The starting design is an antibody Fv that sits across the strands and loops of its target, a lipoyl domain-containing protein from Streptomyces. The heavy chain meets an acidic patch, while the light chain rests against a mostly uncharged surface. Nobody has measured binding here: every structure and outcome is a computed prediction.

Target: MTDVAVEVLLPKIGLTMQEGTIDEWLVPTGGAVAEGDALLRLATDKVDVDVEAEAAGRLHPVVPTGTTLPAGALIGWLLAEGEQPPDPAGTPMPAGSGS

Starting design: VH: DVQLQESGPSLVKPSQTLSLTCSVTGDSVSRANWSWIRKFPGNRLEYMGYVKPGGRAKYNPSLKSRISITRDTSKNQYYLDLNSVTTEDTATYYCANGNLAYWGQGTLVTVSA VL: DIVLTQSPATLSVTPGNSVSLSCRASQSIEYVLHWYQQKSHESPRLLIKYASELESGIPSRFSGSGSGTDFTLSINSVETEDFGMYFCQQDERSPPTFGGGTKLEIK

Co-folded model of the target and the binder:
């Protein structure tokens, strides 16, 4: 019945990147993607990068666009149809929470 | 804590360029998105645009290329220029961070002949 | 652009009573709606993100609900410091847009 929800993590682009900004999700919230589809635009201090989905699923963002986070931070989920996101380990919003 | 403060003229004549500065403390202008928003009389808010970590900007299409958002990372400041203003540009102008969690206090700019 | 329509424009309430503020989107924005409070001469303050997620440091008497096009901000047992303007904001579709606001005032 259920597929395992797939984490969307802020990727490390290049050897020296330590953080990035979620500039734009390229898929509507709840929209389906296949592996390899363009998923988000990441703004770094050097370039904008379009990041591809690493799995199929429906997009569930957990961090608002415009948020800057370290590489590896949880920024969303790819869910099966009707699947609810798992309880995340921490709060995705940066506003004073420290998560 | 991130703090933002707007500065600039409170009165601008029609057809001139409205120029504002946002001074940022507690974060680096070079590391995040930084936004401008305005509130018109009657409480209508309009998102104007932002500058990205690489210095590229993105604008609300409603401003029809009248807008420019730039930054000076050495001063930890970013700027709004709005060209060819009319009385309809009278508003309180706010700077804010990229996800709109932190806002400045706002500065009223009146456009009047 | 997505239009957010807030109602009522003004809501008068005696402290201690509970209220609900409405925000309606012109098309579905899923859960990507945020609520702000703005008191006179202050910056906007984020209260609720993603329709229902309470921002850190915001009193638990505030709560949000809704998805799709209809959203509600609820304040249980309004306190005197709660009076002011309330705005909803979406960022599902560019550009981000705001509702016209609801003024919460003392009855």
């Amino acid at each position: 019945m259920t597929d395992v929800a797939v984490e969307v993590l802020l990727p490390k682009i290049g050897l020296t990147m330590q953080e990035g900004t979620i500039d734009e999700w390229l898929v509507p919230t709840g929209g389906a993607v296949a592996e390899g589809d363009a998923l988000l635009r990441l703004a770094t201090d050097k370039v904008d990068v379009d990041v591809e989905a690493e799995a199929a699923g429906r997009l569930h963002p957990v961090v608002p666009t415009g948020t800057t986070l370290p590489a590896g931070a949880l920024i969303g989920w790819l869910l099966a149809e009707g699947e609810q996101p798992p309880d995340p380990a921490g709060t995705p919003m940066p506003a004073g929470s420290g998560s | 804590d991130v703090q933002l403060q707007e500065s600039g003229p409170s009165l601008v004549k029609p057809s001139q360029t409205l120029s504002l500065t946002c001074s940022v403390t507690g974060d680096s202008v070079s590391r995040a998105n930084w936004s401008w928003i305005r509130k018109f009389p009657g409480n209508r808010l309009e998102y104007m645009g932002y500058v990205k970590p690489g210095g590229r900007a993105k604008y609300n299409p409603s401003l029809k290329s009248r807008i420019s958002i730039t930054r000076d990372t050495s001063k930890n400041q970013y700027y709004l220029d709005l060209n060819s203003v009319t009385t309809e540009d009278t508003a309180t102008y706010y700077c804010a961070n990229g996800n709109l969690a932190y806002w400045g206090q706002g500065t009223l700019v009146t456009v009047s002949a | 652009d997505i239009v957010l329509t807030q109602s009522p424009a003004t809501l008068s309430v005696t402290p201690g009573n509970s209220v609900s503020l409405s925000c309606r989107a012109s098309q579905s924005i899923e859960y990507v709606l945020h609520w702000y409070q703005q008191k006179s001469h202050e910056s906007p303050r984020l209260l609720i993100k993603y329709a229902s997620e309470l921002e850190s440091g915001i009193p638990s008497r505030f709560s949000g609900s809704g998805s799709g096009t209809d959203f509600t901000l609820s304040i249980n047992s309004v306190e005197t410091e709660d009076f002011g303007m309330y705005f909803c904001q979406q960022d599902e579709r560019s550009p981000p847009t705001f509702g016209g606001g609801t003024k919460l005032e003392i009855k």

Numbering runs sequentially along each chain, without an antibody scheme, and binder residues are labeled heavy or light.

Heavy R31, K52, R56 and K58 form salt bridges with the target's E19, D23, E24 and D48. Heavy N33 lies against target T21, and heavy N99 hydrogen-bonds to target T67. Light E30, Y31, V32 and E92 gather around target T29, while light Y50 covers target V62, V63 and P64.

With heavy N99H, predicted binding holds about level. Histidine in this CDR-H3 position still rests against target T67 but loses the asparagine's hydrogen bond to it, while heavy N33 picks up contact with target G66. That bond seems dispensable, at least with another polar side chain in place. The starting design stays.

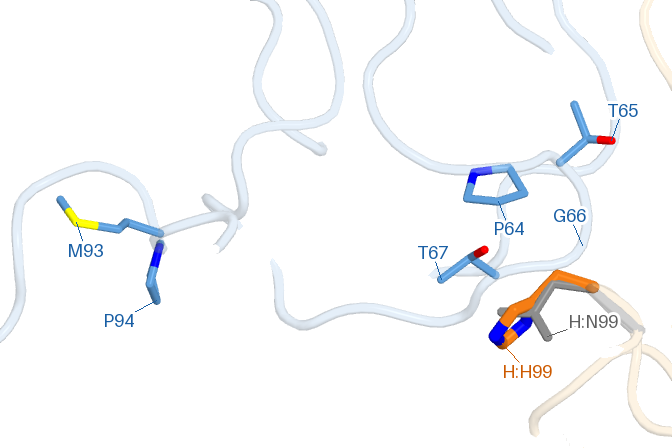
Heavy N99H near target G66 and T67, with the old side chain gray, the new one orange and target residues blue. Here and below, any dashes link polar atoms that lie close in one sampled model; the text goes by what most predictions agree on, which may be fewer bonds.

Next to the starting design, the light Y31F variant is predicted to bind far worse. The CDR-L1 tyrosine lies against target T29 and H60 and hydrogen-bonds to H60 and the backbone of P61. Phenylalanine lacks only the hydroxyl, yet the variant cannot be placed reliably on the target. This suggests that the hydroxyl helps anchor the loop, and the tyrosine stays.

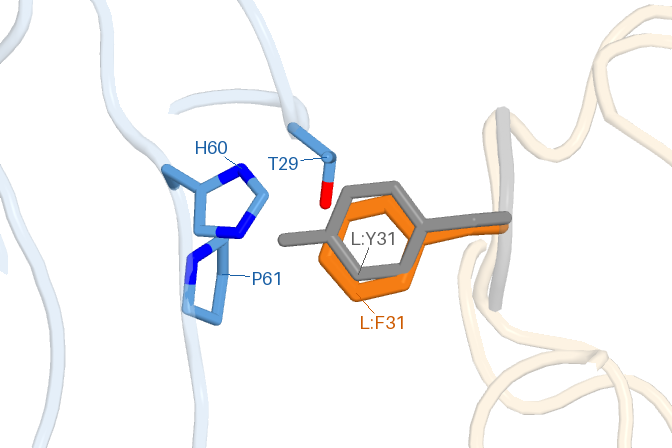
Light Y31F overlaid on the earlier design's pose, with target T29, H60 and P61.

If I had to sum up the prediction for heavy N33L in a word, it'd be better. Leucine keeps this CDR-H1 position against target T21 and also reaches target G66. Heavy R31 gains a backbone hydrogen bond with target T21, though heavy Y50 loses its packing against target D23. A nonpolar side chain plausibly fits better between a threonine methyl group and a glycine. This becomes the best design so far.

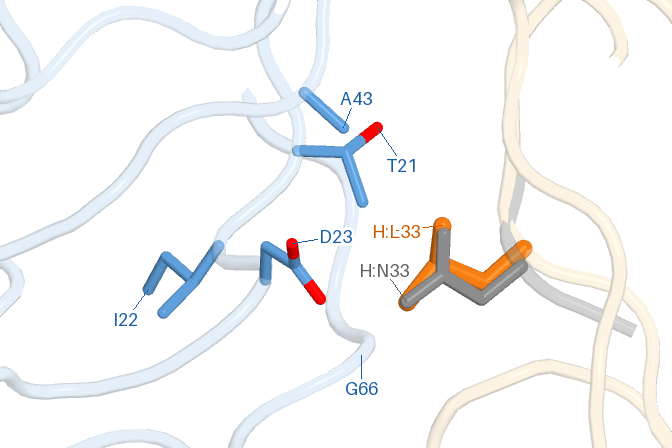
Heavy N33L with target T21, D23, A43 and G66.

Judged against that new best, light Y31F, now tried alongside heavy L33, has a looser predicted hold. This time the ring settles against target T29, H60 and P61, but without the tyrosine's hydrogen bonds or its contact with target P94. Heavy P53 gains contact with target T44, and heavy K52 loses contact with target A43. The ring alone apparently does only part of the job, and the substitution is dropped.

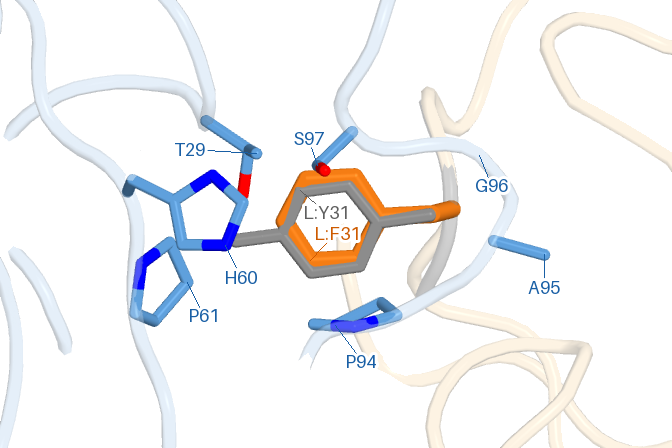
Light Y31F with target T29, H60, P61 and P94.

Predicted binding with light Y31L worsens sharply. Leucine is hydrophobic, but it has neither the flat ring that lies against target T29 and H60 nor a group to bond with target H60 and P61. No dependable bound arrangement emerges, so there are no new contacts to interpret. Tyrosine remains.

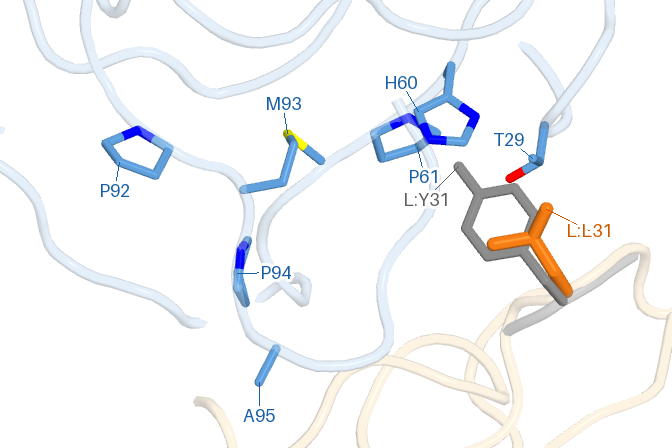
Light Y31L with target T29, H60, P61 and P94.

Next to the best design so far, the light E92T variant is expected to bind much worse. The CDR-L3 glutamate presses against target T29 and hydrogen-bonds to its side chain and backbone, whereas threonine only grazes it. The shorter side chain probably cannot span the gap, however capable it is of hydrogen bonding. Glutamate is kept.

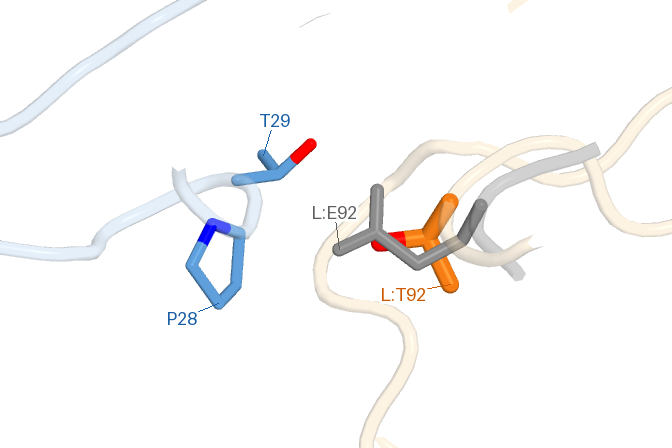
Light E92T beside target P28 and T29.

Summed up briefly, the prediction for light Y31K is far worse. Lysine replaces the ring and hydroxyl at target H60 and P61 with a flexible, positively charged chain, and the binder's placement becomes uncertain. Length and a polar tip do not appear to make up for the tyrosine's shape, so this design is set aside.

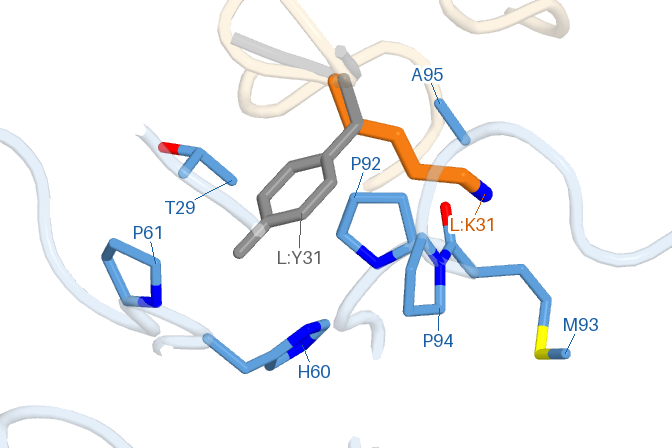
Light Y31K superimposed on the earlier design's pose, with target T29, H60, P61 and P94.

Judged against the best design so far, the light Y31N variant's modelled hold is much looser. Asparagine makes only glancing contact with target T29 and H60, and heavy K52 loses its contact with target A43. An amide can form hydrogen bonds, but this one likely sits too close to its own backbone to reach the tyrosine's partners. Heavy N33L is still the only substitution carried forward.

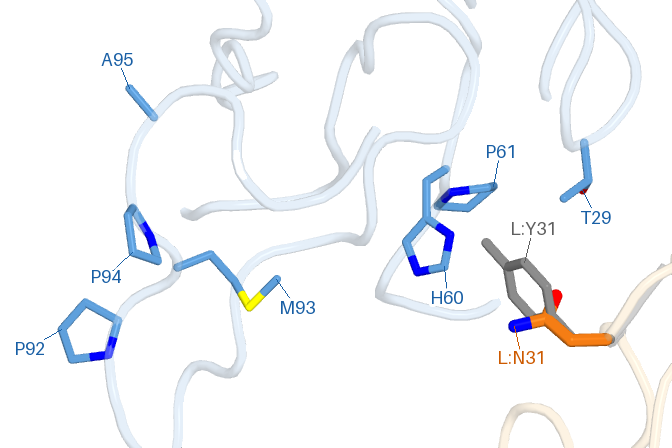
Light Y31N with target T29, H60, P61 and P94.

Predicted binding with light Y50F improves. The CDR-L2 ring still covers target V62, V63 and P64, giving up a hydrogen bond to the V63 backbone and a contact with target P92. The lost contacts don't explain the gain. One possibility is that, on this greasy patch, stripping water from a hydroxyl costs more than its bond repays. The best design so far is now heavy N33L + light Y50F.

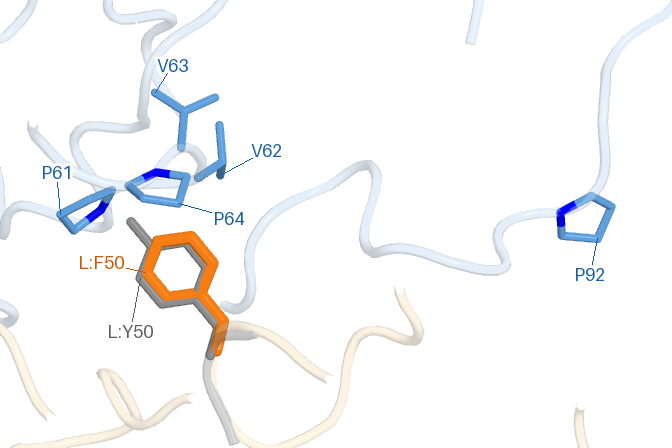
Light Y50F with target V62, V63, P64 and P92.

Next to that design, the heavy N99L variant is predicted to bind far worse. Leucine touches target P64, G66 and T67, but the hydrogen bond to T67 disappears, as does a backbone bond between heavy G54 and target T44. Histidine also gives up the T67 bond, without a clear penalty, so that loss alone is an unlikely cause. A branched, nonpolar side chain may sit poorly among the polar groups here and shift the heavy chain. Asparagine stays.

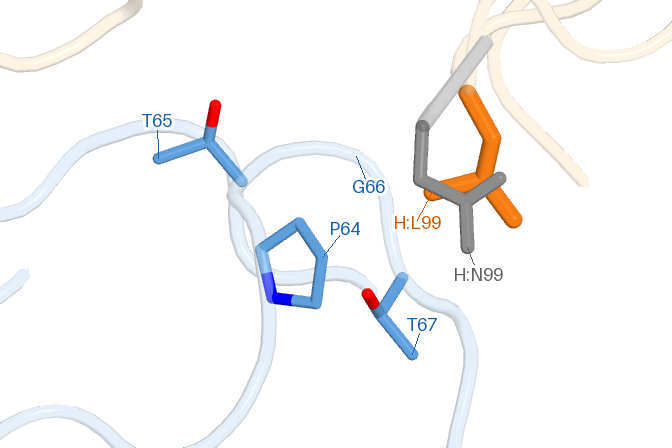
Heavy N99L with target P64, T65, G66 and T67.

If I had to sum up light F50G, I'd call its predicted binding much worse. Glycine removes the ring that covers target V62, V63 and P64, and no trustworthy placement of the binder is found. Since this position does well without its hydroxyl, the ring's nonpolar bulk looks like the part that matters. Phenylalanine is retained.

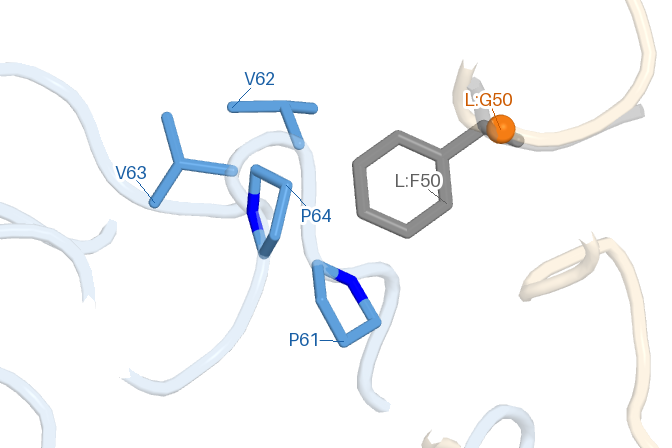
Light F50G overlaid on the earlier design's pose, with target V62, V63 and P64.

Judged against the best design so far, the light E30L variant's computed hold is looser. Glutamate and leucine both lean on target T29 from CDR-L1, so the contacts leave the difference unexplained. A partly exposed position might simply suit a charged side chain better. The substitution is not kept.

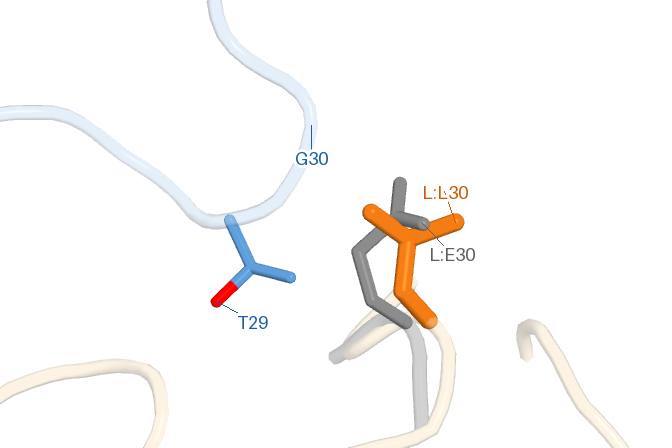
Light E30L beside target T29 and G30.

Binding with light D91G is predicted to improve. The CDR-L3 aspartate hydrogen-bonds to target T65, which glycine hardly reaches. Elsewhere, heavy R31 gains a backbone hydrogen bond with target T68, while heavy K52 loses its packing against target D23 and A43. The cause is not obvious, but removing a negative charge from the interface, or freeing the loop, may let the Fv settle more comfortably. The best design so far becomes heavy N33L + light Y50F + light D91G.

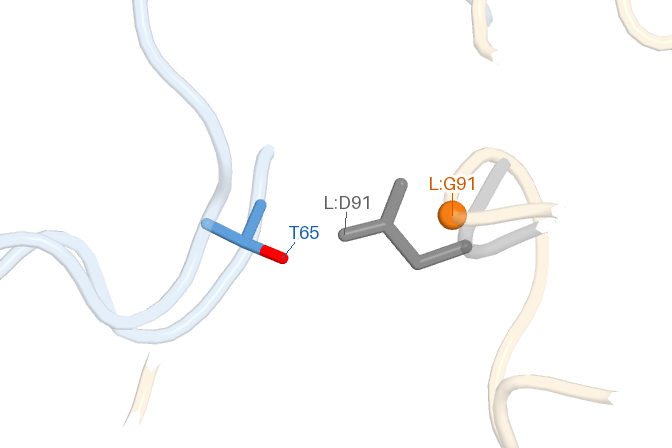
Light D91G beside target T65.

Next to that design, the heavy G98P variant is expected to bind worse. The CDR-H3 glycine only brushes target T65 and G66, and proline likewise skims G66. The more telling change is next door, where heavy N99 loses its packing and backbone hydrogen bond with target G66. Proline's rigid backbone probably bends the loop out of position, and new packing of heavy K52 and R56 against target D23 and D48 does not compensate. Glycine stays.

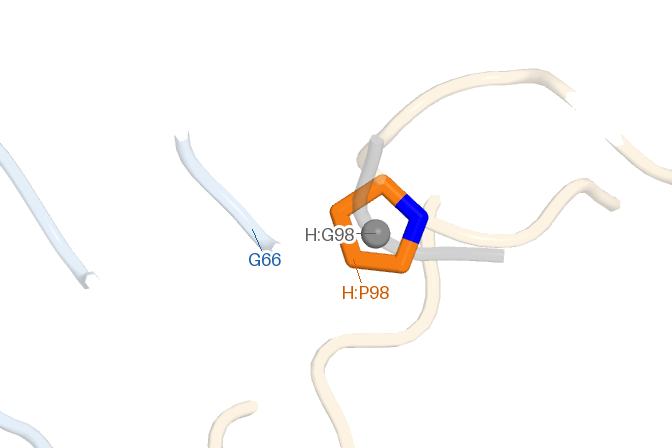
Heavy G98P beside target G66.

In a word, the prediction for light Y31V is worse. Valine makes no lasting contact where tyrosine engages target T29, H60 and P61, and heavy R31 loses its backbone bond with target T68. This short, nonpolar side chain seems unable to reach the tyrosine's partners, and it is not adopted.

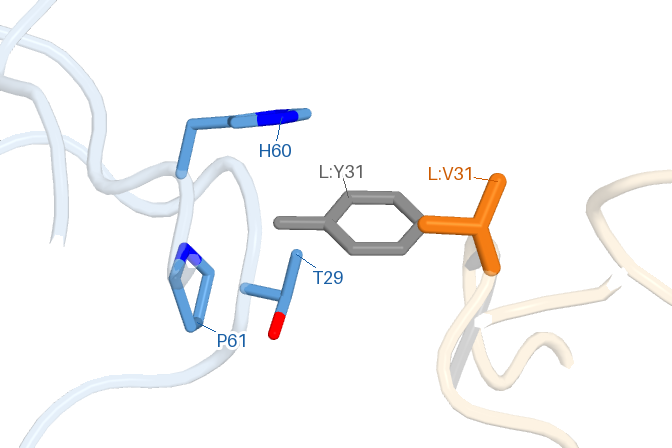
Light Y31V with target T29, H60 and P61.

The best design overall is heavy N33L + light Y50F + light D91G, which is predicted to bind far better than the starting design and has a confidently modelled interface.

Final design: VH: DVQLQESGPSLVKPSQTLSLTCSVTGDSVSRALWSWIRKFPGNRLEYMGYVKPGGRAKYNPSLKSRISITRDTSKNQYYLDLNSVTTEDTATYYCANGNLAYWGQGTLVTVSA VL: DIVLTQSPATLSVTPGNSVSLSCRASQSIEYVLHWYQQKSHESPRLLIKFASELESGIPSRFSGSGSGTDFTLSINSVETEDFGMYFCQQGERSPPTFGGGTKLEIK

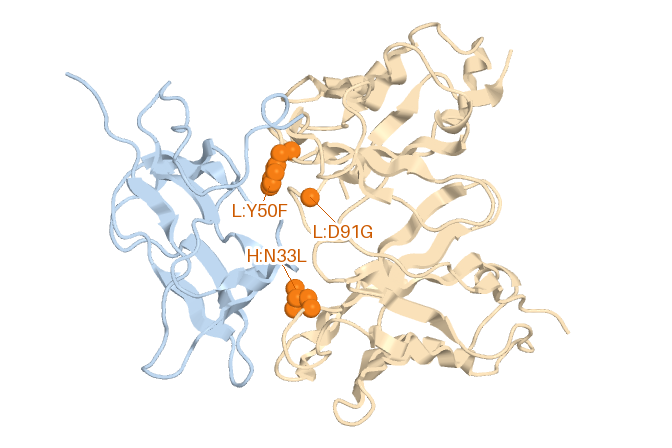
The whole final complex, with the target pale blue, the binder pale orange and the side chains that differ from the start as orange spheres.

So what does this target want from a binder? Around target T29, H60 and P61, the predictions favor hydrogen-bonding side chains with the right reach and shape: tyrosine at light 31 and glutamate at light 92. Every replacement tried at either position does worse, and nearby light 30 prefers glutamate to leucine. Nonpolar side chains are favored elsewhere, with phenylalanine at light 50 over target V62, V63 and P64, and leucine at heavy 33 against target T21 and G66. The same tyrosine-to-phenylalanine substitution can therefore help or hurt, depending on the surface it faces.

Near target T65, G66 and T67, the predictions favor glycine over aspartate at light 91, glycine over proline at heavy 98, and a polar residue, asparagine or histidine, at heavy 99. The basic heavy R31, K52, R56 and K58 still pair with the target's acidic patch in the final model, although no substitution tests them. The changes to avoid, on these predictions, are replacing the tyrosine at light 31, shortening light 92, stripping the ring from light 50, stiffening heavy 98, and putting leucine at heavy 99 merely because it touches more of the target.